Interviewer: The target is a putative auto-transporter adhesin head GIN domain-containing protein from Vibrio.

Target sequence: MVARGESSGSVKGVNKELDALKYSCSNGKFEISTKAKVAIKDGYMFELANGSLTKLTLNGAQKVEITELAAKNFHLAVNGAGKSSLLGQVEHLSVSLNGAAQVDASALESQTGKVKVNGSGLVRLNVSSELNAKVNGSGRIEYIGEPKSLEAKVNGVGSISLMQ

Starting nanobody, numbered sequentially along the chain: QVQLQESGGGLVQAGGSLRLSCAVSGISEVISVMYWYRQAPGKQRELVAIITSGGTARYADSAKGRFTISRDNTKNTVYLQMDNLKPEDTAVYYCNALVNFEHYWGQGTQVTVSS

Co-folded model of the target and the binder:
Amino acid sequence: MVARGESSGSVKGVNKELDALKYSCSNGKFEISTKAKVAIKDGYMFELANGSLTKLTLNGAQKVEITELAAKNFHLAVNGAGKSSLLGQVEHLSVSLNGAAQVDASALESQTGKVKVNGSGLVRLNVSSELNAKVNGSGRIEYIGEPKSLEAKVNGVGSISLMQ
Amino acid sequence: QVQLQESGGGLVQAGGSLRLSCAVSGISEVISVMYWYRQAPGKQRELVAIITSGGTARYADSAKGRFTISRDNTKNTVYLQMDNLKPEDTAVYYCNALVNFEHYWGQGTQVTVSS
């Protein structure tokens, strides 16, 4: 698993947790690779279990790319206006987007997806079995796949549709 | 401006092969993901294959074992080798590139497989 991003913030944690991180920062970009559970200040929060990233929280305007994501459950919380791209395979994806950010998980193969967009942001995802999607506001949820179970609710002028 | 141009489509007999290409121009950044989609008449557009910048490839069930996606990062080009073609593979094939968190689409190339 490799997570790459651009940030104006910093990466912090307790010394023991930082020793478990493999990370670099240069030219306004960072790359994080880790096999341990950590909490990082300044708008990032990562949780890992058994060498897998299981939770990421983004507060602010970060740009993050996560490649080769592999987990049973993965949760992304985005509060702000950043952009993120998730690539890999999970069984269960959960996304909570509050604000005007963009989340592109179209190359993240997921069996189930639970997605909530509050505001004007965009989530793209790739689901095969179940999708539970809710938009509050003018945001959008776009999906790839033919889930056998689809529950979609739009409160406002947003949309939930196939990715075109 | 980012532009995608597909080529390599055409008419082929069942059991035959085609190689599709998609060249991406107007970028200075690494392409995060390149995709092949297809759309048969009267059907929704469906994913065929994905390849990441690191070379990891994944396929829809309908393509596994018959199609191979590859990419040349130095030419910003993605390929789809299609073998053992069947009439149900008849569709317009579209490439898509994810660049700097945005998707870009090509205009498509027609593949027709005759029985």

Designer: Every structure and binding outcome here is a prediction, with no measurement behind it.

Interviewer: The first trial is S53K, in the binder's CDR2. What happens?

Designer: It is predicted to improve binding. Serine has no steady contact, whereas the longer, positively charged lysine forms salt bridges with the target's E47 and E65. This variant becomes the parent sequence.

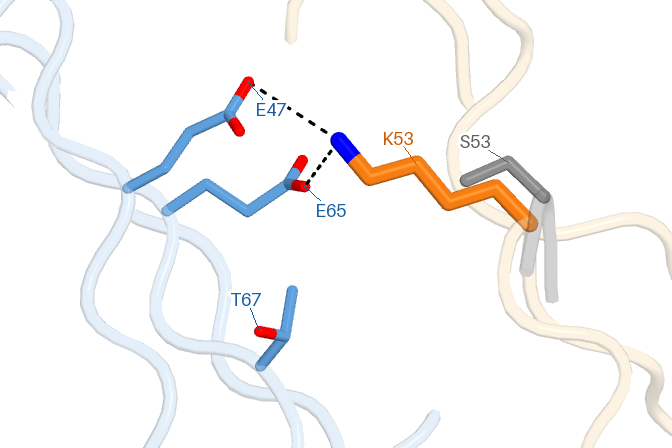
S53K near target E47, E65 and T67, with the old side chain gray, the new one orange and target residues blue. The close-ups each come from a single predicted structure, whose polar contacts are dashed; the text follows the consensus of the predictions, so the two can differ.

Interviewer: What about H103P, in CDR3?

Designer: That is a much poorer predicted binder, so the parent sequence stays. Histidine hydrogen-bonds to target D104 and rests against R124 and M163. With proline, no reliable binding arrangement emerges. Proline cannot donate that bond and restricts the backbone, and either could matter.

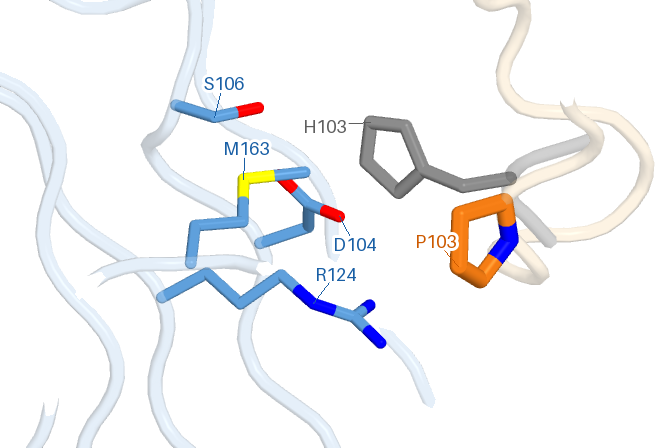
H103P overlaid on the parent's pose, with target D104, S106, R124 and M163.

Interviewer: And V30T and S32T in CDR1, together with H103Y?

Designer: They give a better predicted binder, and all are carried forward. Position 30 has no steady contact either way. T32 keeps serine's hydrogen bond to target E65 and adds contact with L87, plausibly through its methyl group. Y103 lies against target Q102 and R124 and hydrogen-bonds to D104 and R124.

Neighbours adjust too: binder Y35 gains a hydrogen bond to D104, and it and Y37 meet target M163, while binder V33 leaves L87 and A107. No single substitution can take the credit.

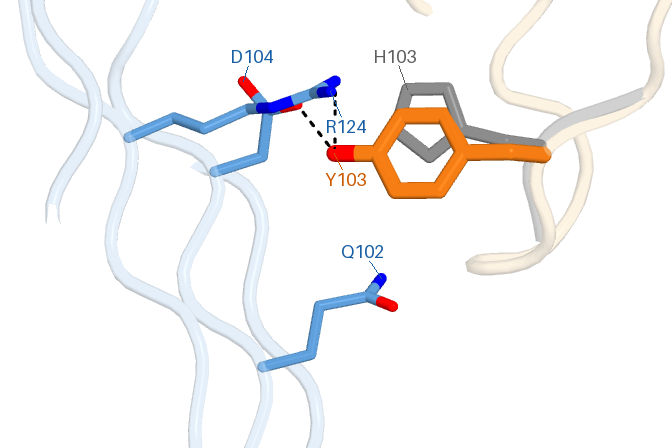
H103Y with target Q102, D104 and R124, the old binder overlaid on the new pose.

Interviewer: How does L98R, in CDR3, fare?

Designer: It is predicted to impair binding severely and is dropped. Leucine sits against target D104. Arginine adds a salt bridge there and a hydrogen bond to S85, which sounds attractive. But binder Y37 loses target M163, I50 loses I144, and F101 loses its backbone hydrogen bond to Q102. I infer that arginine fits poorly enough to unsettle the wider interface.

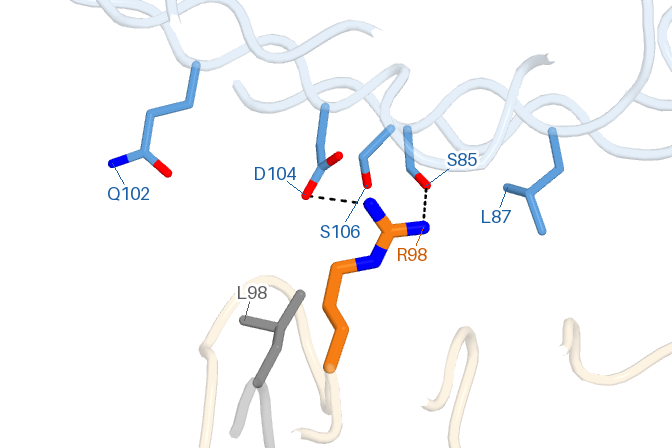
L98R with target S85, L87, Q102, D104 and S106.

Interviewer: Suppose Y35P, in CDR1, is paired with Y103H?

Designer: The result is a far poorer predicted binder, and neither is kept. Y35 hydrogen-bonds to target D104 and S106 and touches M163, while proline makes no lasting contact. H103 touches M163 but lacks tyrosine's bonds to D104 and R124. The binder also shifts, and the blame cannot be divided between the substitutions.

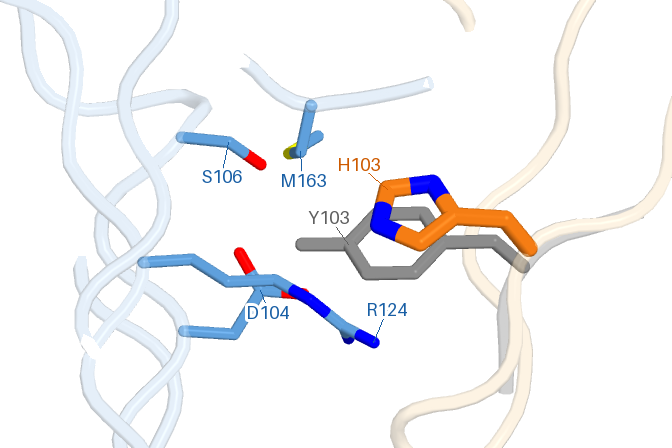
Y103H with target D104, S106, R124 and M163, the old binder overlaid on the new pose.

Interviewer: What does L98A do?

Designer: It is predicted to impair binding greatly, so leucine stays. Alanine hardly reaches target D104. Binder T32 loses its bond to E65, and Y37 and I50 again lose M163 and I144. With both a longer and a shorter residue faring badly, leucine's size and shape may help seat the binder.

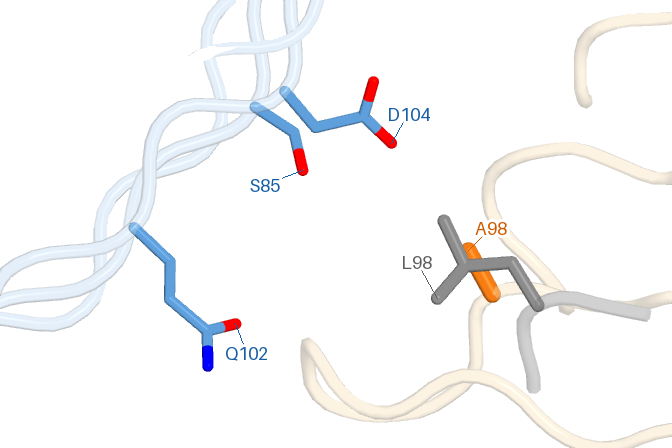
L98A with target S85, Q102 and D104.

Interviewer: And T56R, in CDR2?

Designer: Predicted binding is essentially unchanged, and it isn't adopted. Threonine has no steady contact, and arginine only grazes target Q89 and E109. An opposite charge nearby seems to offer little without a settled pairing.

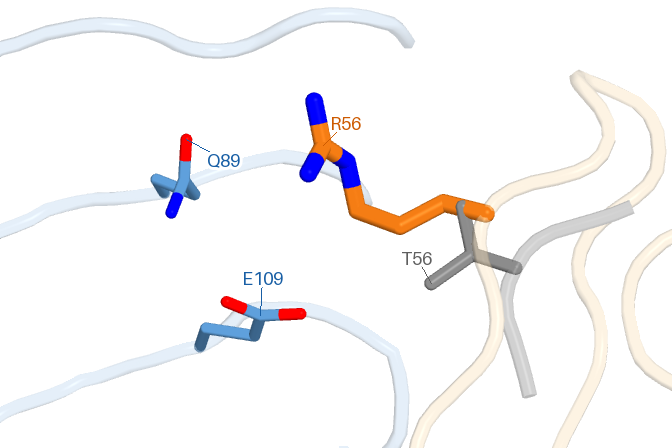
T56R with target Q89 and E109.

Interviewer: What comes of R58S in CDR2, with F101Y and Y103W in CDR3?

Designer: A much poorer predicted binder, which is set aside. In the parent sequence, R58 forms a salt bridge with target E109, F101 nestles against K63, V64, E65, K83 and S84, and Y103 bonds to D104 and R124. The variant has no dependable pose. Larger rings might crowd their sites, but no substitution is isolated here.

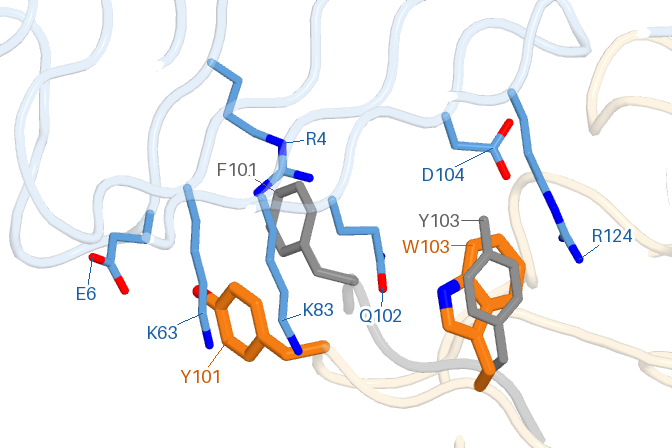
F101Y and Y103W overlaid on the parent's pose, with target residues including K63, K83, Q102, D104 and R124.

Interviewer: How about Y35M alone?

Designer: It is predicted to impair binding and isn't retained. Tyrosine's hydrogen bonds to target D104 and S106 go, along with its M163 contact. The binder sits differently, with methionine just brushing L87 and A107. The flexible chain, lacking a hydroxyl, apparently cannot hold the same arrangement in this sequence.

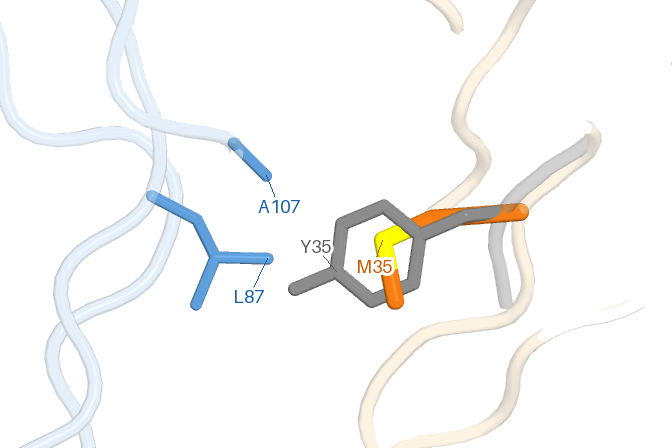
Y35M with target L87 and A107, the old binder overlaid on the new pose.

Interviewer: What of G54L and R58N, both in CDR2?

Designer: This pair is predicted to improve binding and joins the parent sequence. Glycine has no steady contact, whereas leucine leans on target E68, presumably along the carbon part of its side chain. N58 replaces arginine's salt bridge to E109 with a hydrogen bond. That salt bridge is dispensable here, though either substitution could account for the gain.

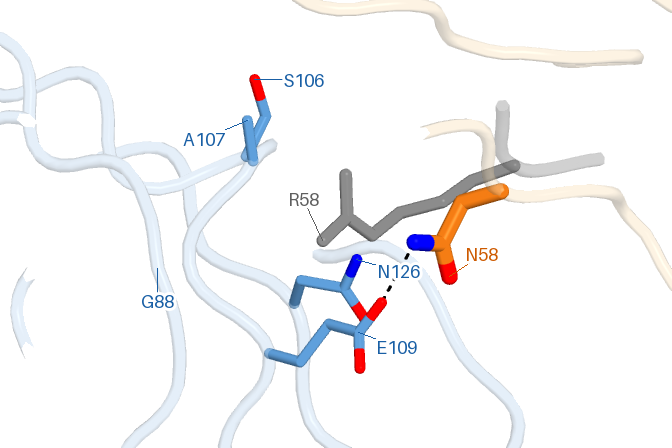
R58N with target G88, S106, A107, E109 and N126.

Interviewer: And T52Y, in CDR2, combined with L98F?

Designer: That makes a far poorer predicted binder, so both are discarded. T52 rests on target L87, and L98 on D104. With aromatic rings in their place, no convincing pose is found. Crowding at either site is a reasonable guess.

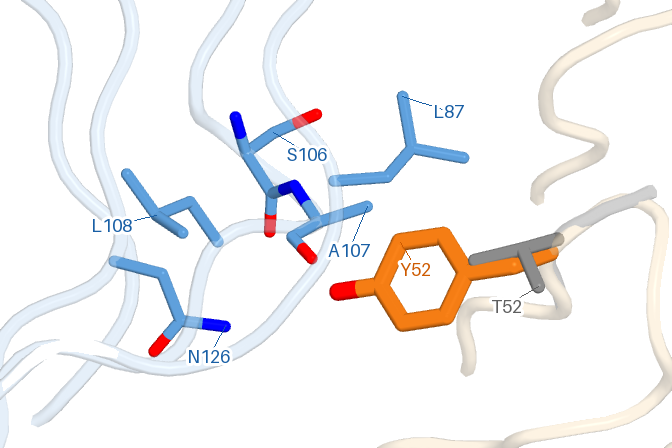
T52Y overlaid on the parent's pose, with target L87, S106, A107, L108 and N126.

Interviewer: What happens with L54F, F101R and Y103R?

Designer: They are predicted to impair binding heavily, and the parent sequence stands. Beforehand, L54 touches target E68, F101 lies among residues including K63 and K83, and Y103 meets D104 and R124. Afterwards the binder's placement is uncertain. Arginines near those positive target residues could be repelled, though that is only an inference from a combined change.

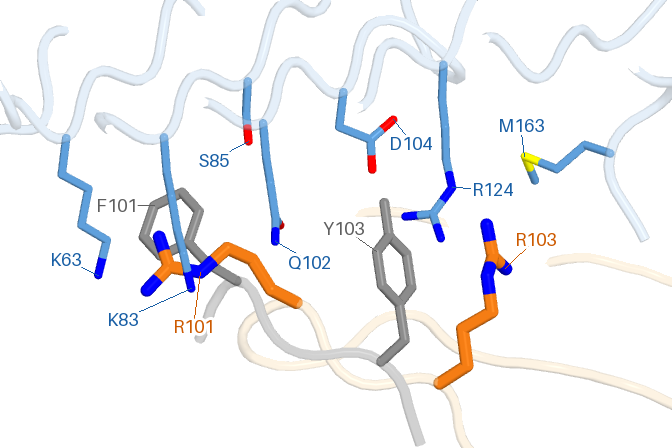
F101R and Y103R with target K63, K83, S85, Q102, D104, R124 and M163.

Interviewer: Take E29H in CDR1, I50V in CDR2 and L98Q. Where does that lead?

Designer: To a much poorer predicted binder, and none is kept. Position 29 has no steady contact before or after. The shorter V50 scarcely reaches target I144, which isoleucine sits against. Q98 trades leucine's contact with D104 for a hydrogen bond to S85. Lost nonpolar packing at 50, 98 or both may be responsible.

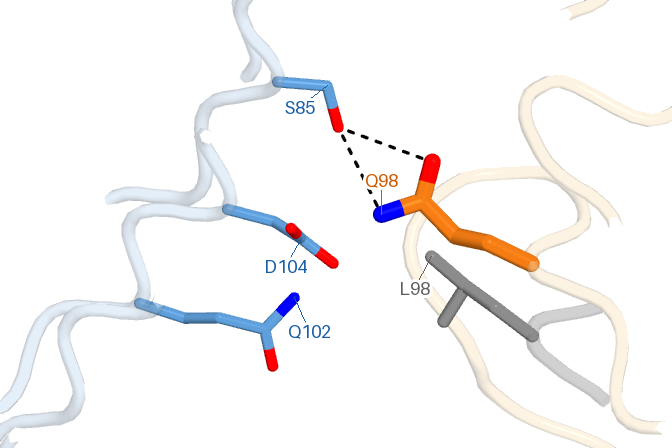
L98Q with target S85, Q102 and D104.

Interviewer: And K53W alongside N96P, in CDR3?

Designer: They are predicted to impair binding sharply and go no further. K53 has a salt bridge to target E65, while N96 only skims R124. The variant yields no trustworthy pose. Tryptophan removes the charge and adds bulk, and proline could distort the base of CDR3, but their effects cannot be separated.

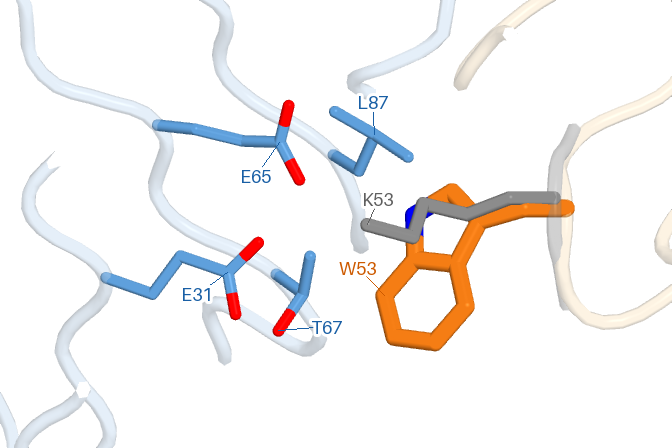
K53W overlaid on the parent's pose, with target E31, E65, T67 and L87.

Interviewer: What about E29N with K53H?

Designer: This is a comparable predicted binder, so the parent sequence holds. Position 29 still makes no lasting contact. H53 gives up the salt bridge to target E65 and settles against T67. That suggests packing can stand in for the charge pair, at least alongside E29N.

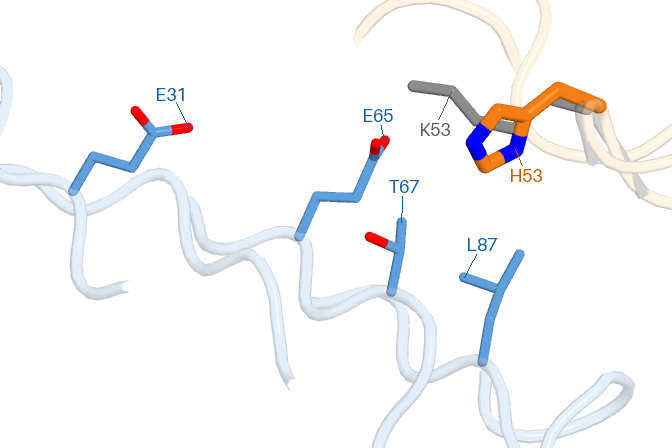
K53H with target E31, E65, T67 and L87.

Interviewer: How does T52D turn out?

Designer: It gives a better predicted binder and becomes the parent sequence. Aspartate keeps threonine's contact with target L87 and also meets A107, while binder N58 gains a hydrogen bond to target N126. Those nonpolar neighbours don't explain why a negative charge would suit, so the benefit may come from a small repositioning of CDR2.

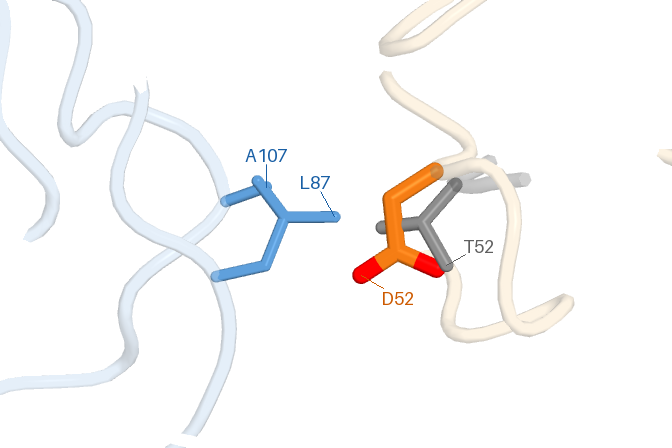
T52D with target L87 and A107.

Interviewer: And L98I?

Designer: It is predicted to impair binding substantially, so leucine remains. Isoleucine still touches target D104, and binder K53 and W105 gain packing against E65 and Q164. However, binder Y35 loses its bond to D104, L47 loses M163, and I50 loses S106. These isomers differ only in branching, which suggests that exact shape matters here.

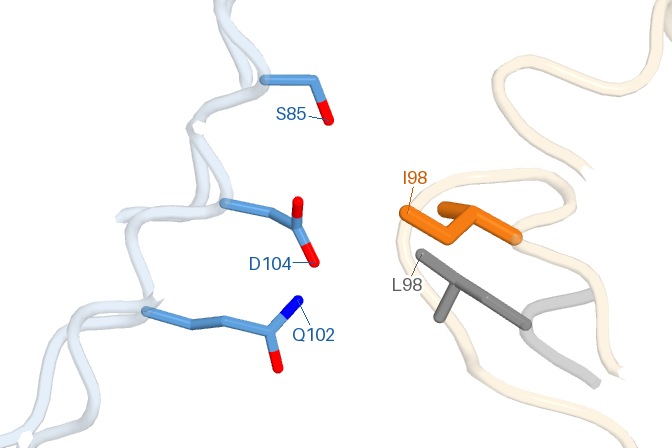
L98I with target S85, Q102 and D104.

Interviewer: What do Y35V, L54F and Y59W, in CDR2, do together?

Designer: They leave predicted binding about level and aren't carried forward. V35 loses the hydrogen bonds to target D104 and S106 and only grazes M163. F54 lies against T67 and L87, where leucine touches E68. W59 loses tyrosine's faint contact with I144. The new packing might offset the losses, but in any case Y35 is replaceable in this combination.

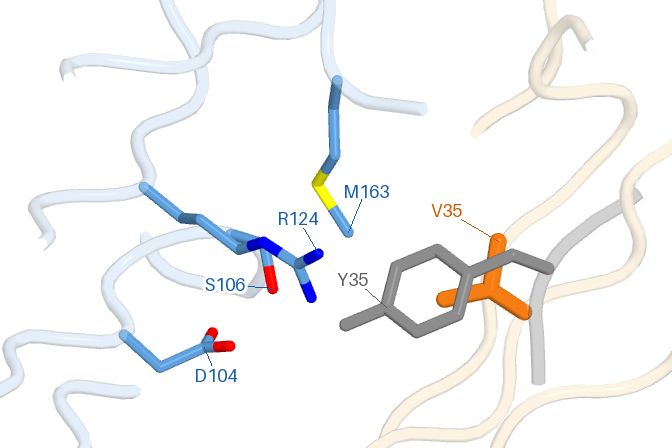
Y35V with target D104, S106, R124 and M163.

Interviewer: Which design comes out best overall?

Designer: The one carrying V30T, S32T, T52D, S53K, G54L, R58N and H103Y. It is a far better predicted binder than the start, with a confidently modelled interface.

Its sequence: QVQLQESGGGLVQAGGSLRLSCAVSGISETITVMYWYRQAPGKQRELVAIIDKLGTANYADSAKGRFTISRDNTKNTVYLQMDNLKPEDTAVYYCNALVNFEYYWGQGTQVTVSS

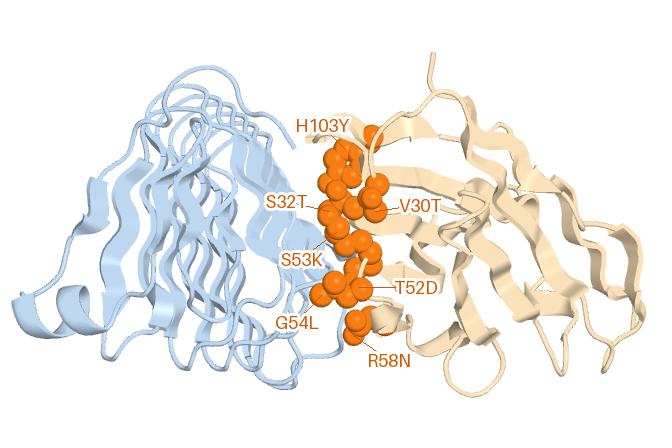
The final complex, with the target pale blue, the binder pale orange and side chains that differ from the start as orange spheres.

Interviewer: So what does this target want from a binder?

Designer: In CDR3, the predictions favor leucine at 98 against target D104, since every replacement tried fares badly, even one adding a salt bridge. They favor phenylalanine at 101 against target K63 to E65, K83 and S84, although it is never changed alone. Binder E102 pairs with K83, and tyrosine at 103 offers a ring for Q102 and R124 and a hydrogen bond to D104.

In CDR1, they favor threonine at 32 for target E65 and L87, and tyrosine at 35 for D104 and S106, with valine tolerated in one combination. In CDR2, they favor aspartate at 52 beside L87 and A107, lysine at 53 for E65 or possibly histidine, a hydrophobic residue at 54, and asparagine at 58 for E109 and N126. Binder L47 and I50 supply nonpolar packing against target I144, and L47 also meets M163.

The predictions argue against reshaping 98 or putting proline at 103. Less certainly, since these come only in combinations, they discourage proline at 35 or 96, bulky rings at 52 or 53, and larger rings or arginines at 101 and 103. Above all, they favor new contacts that leave the surrounding interface well seated.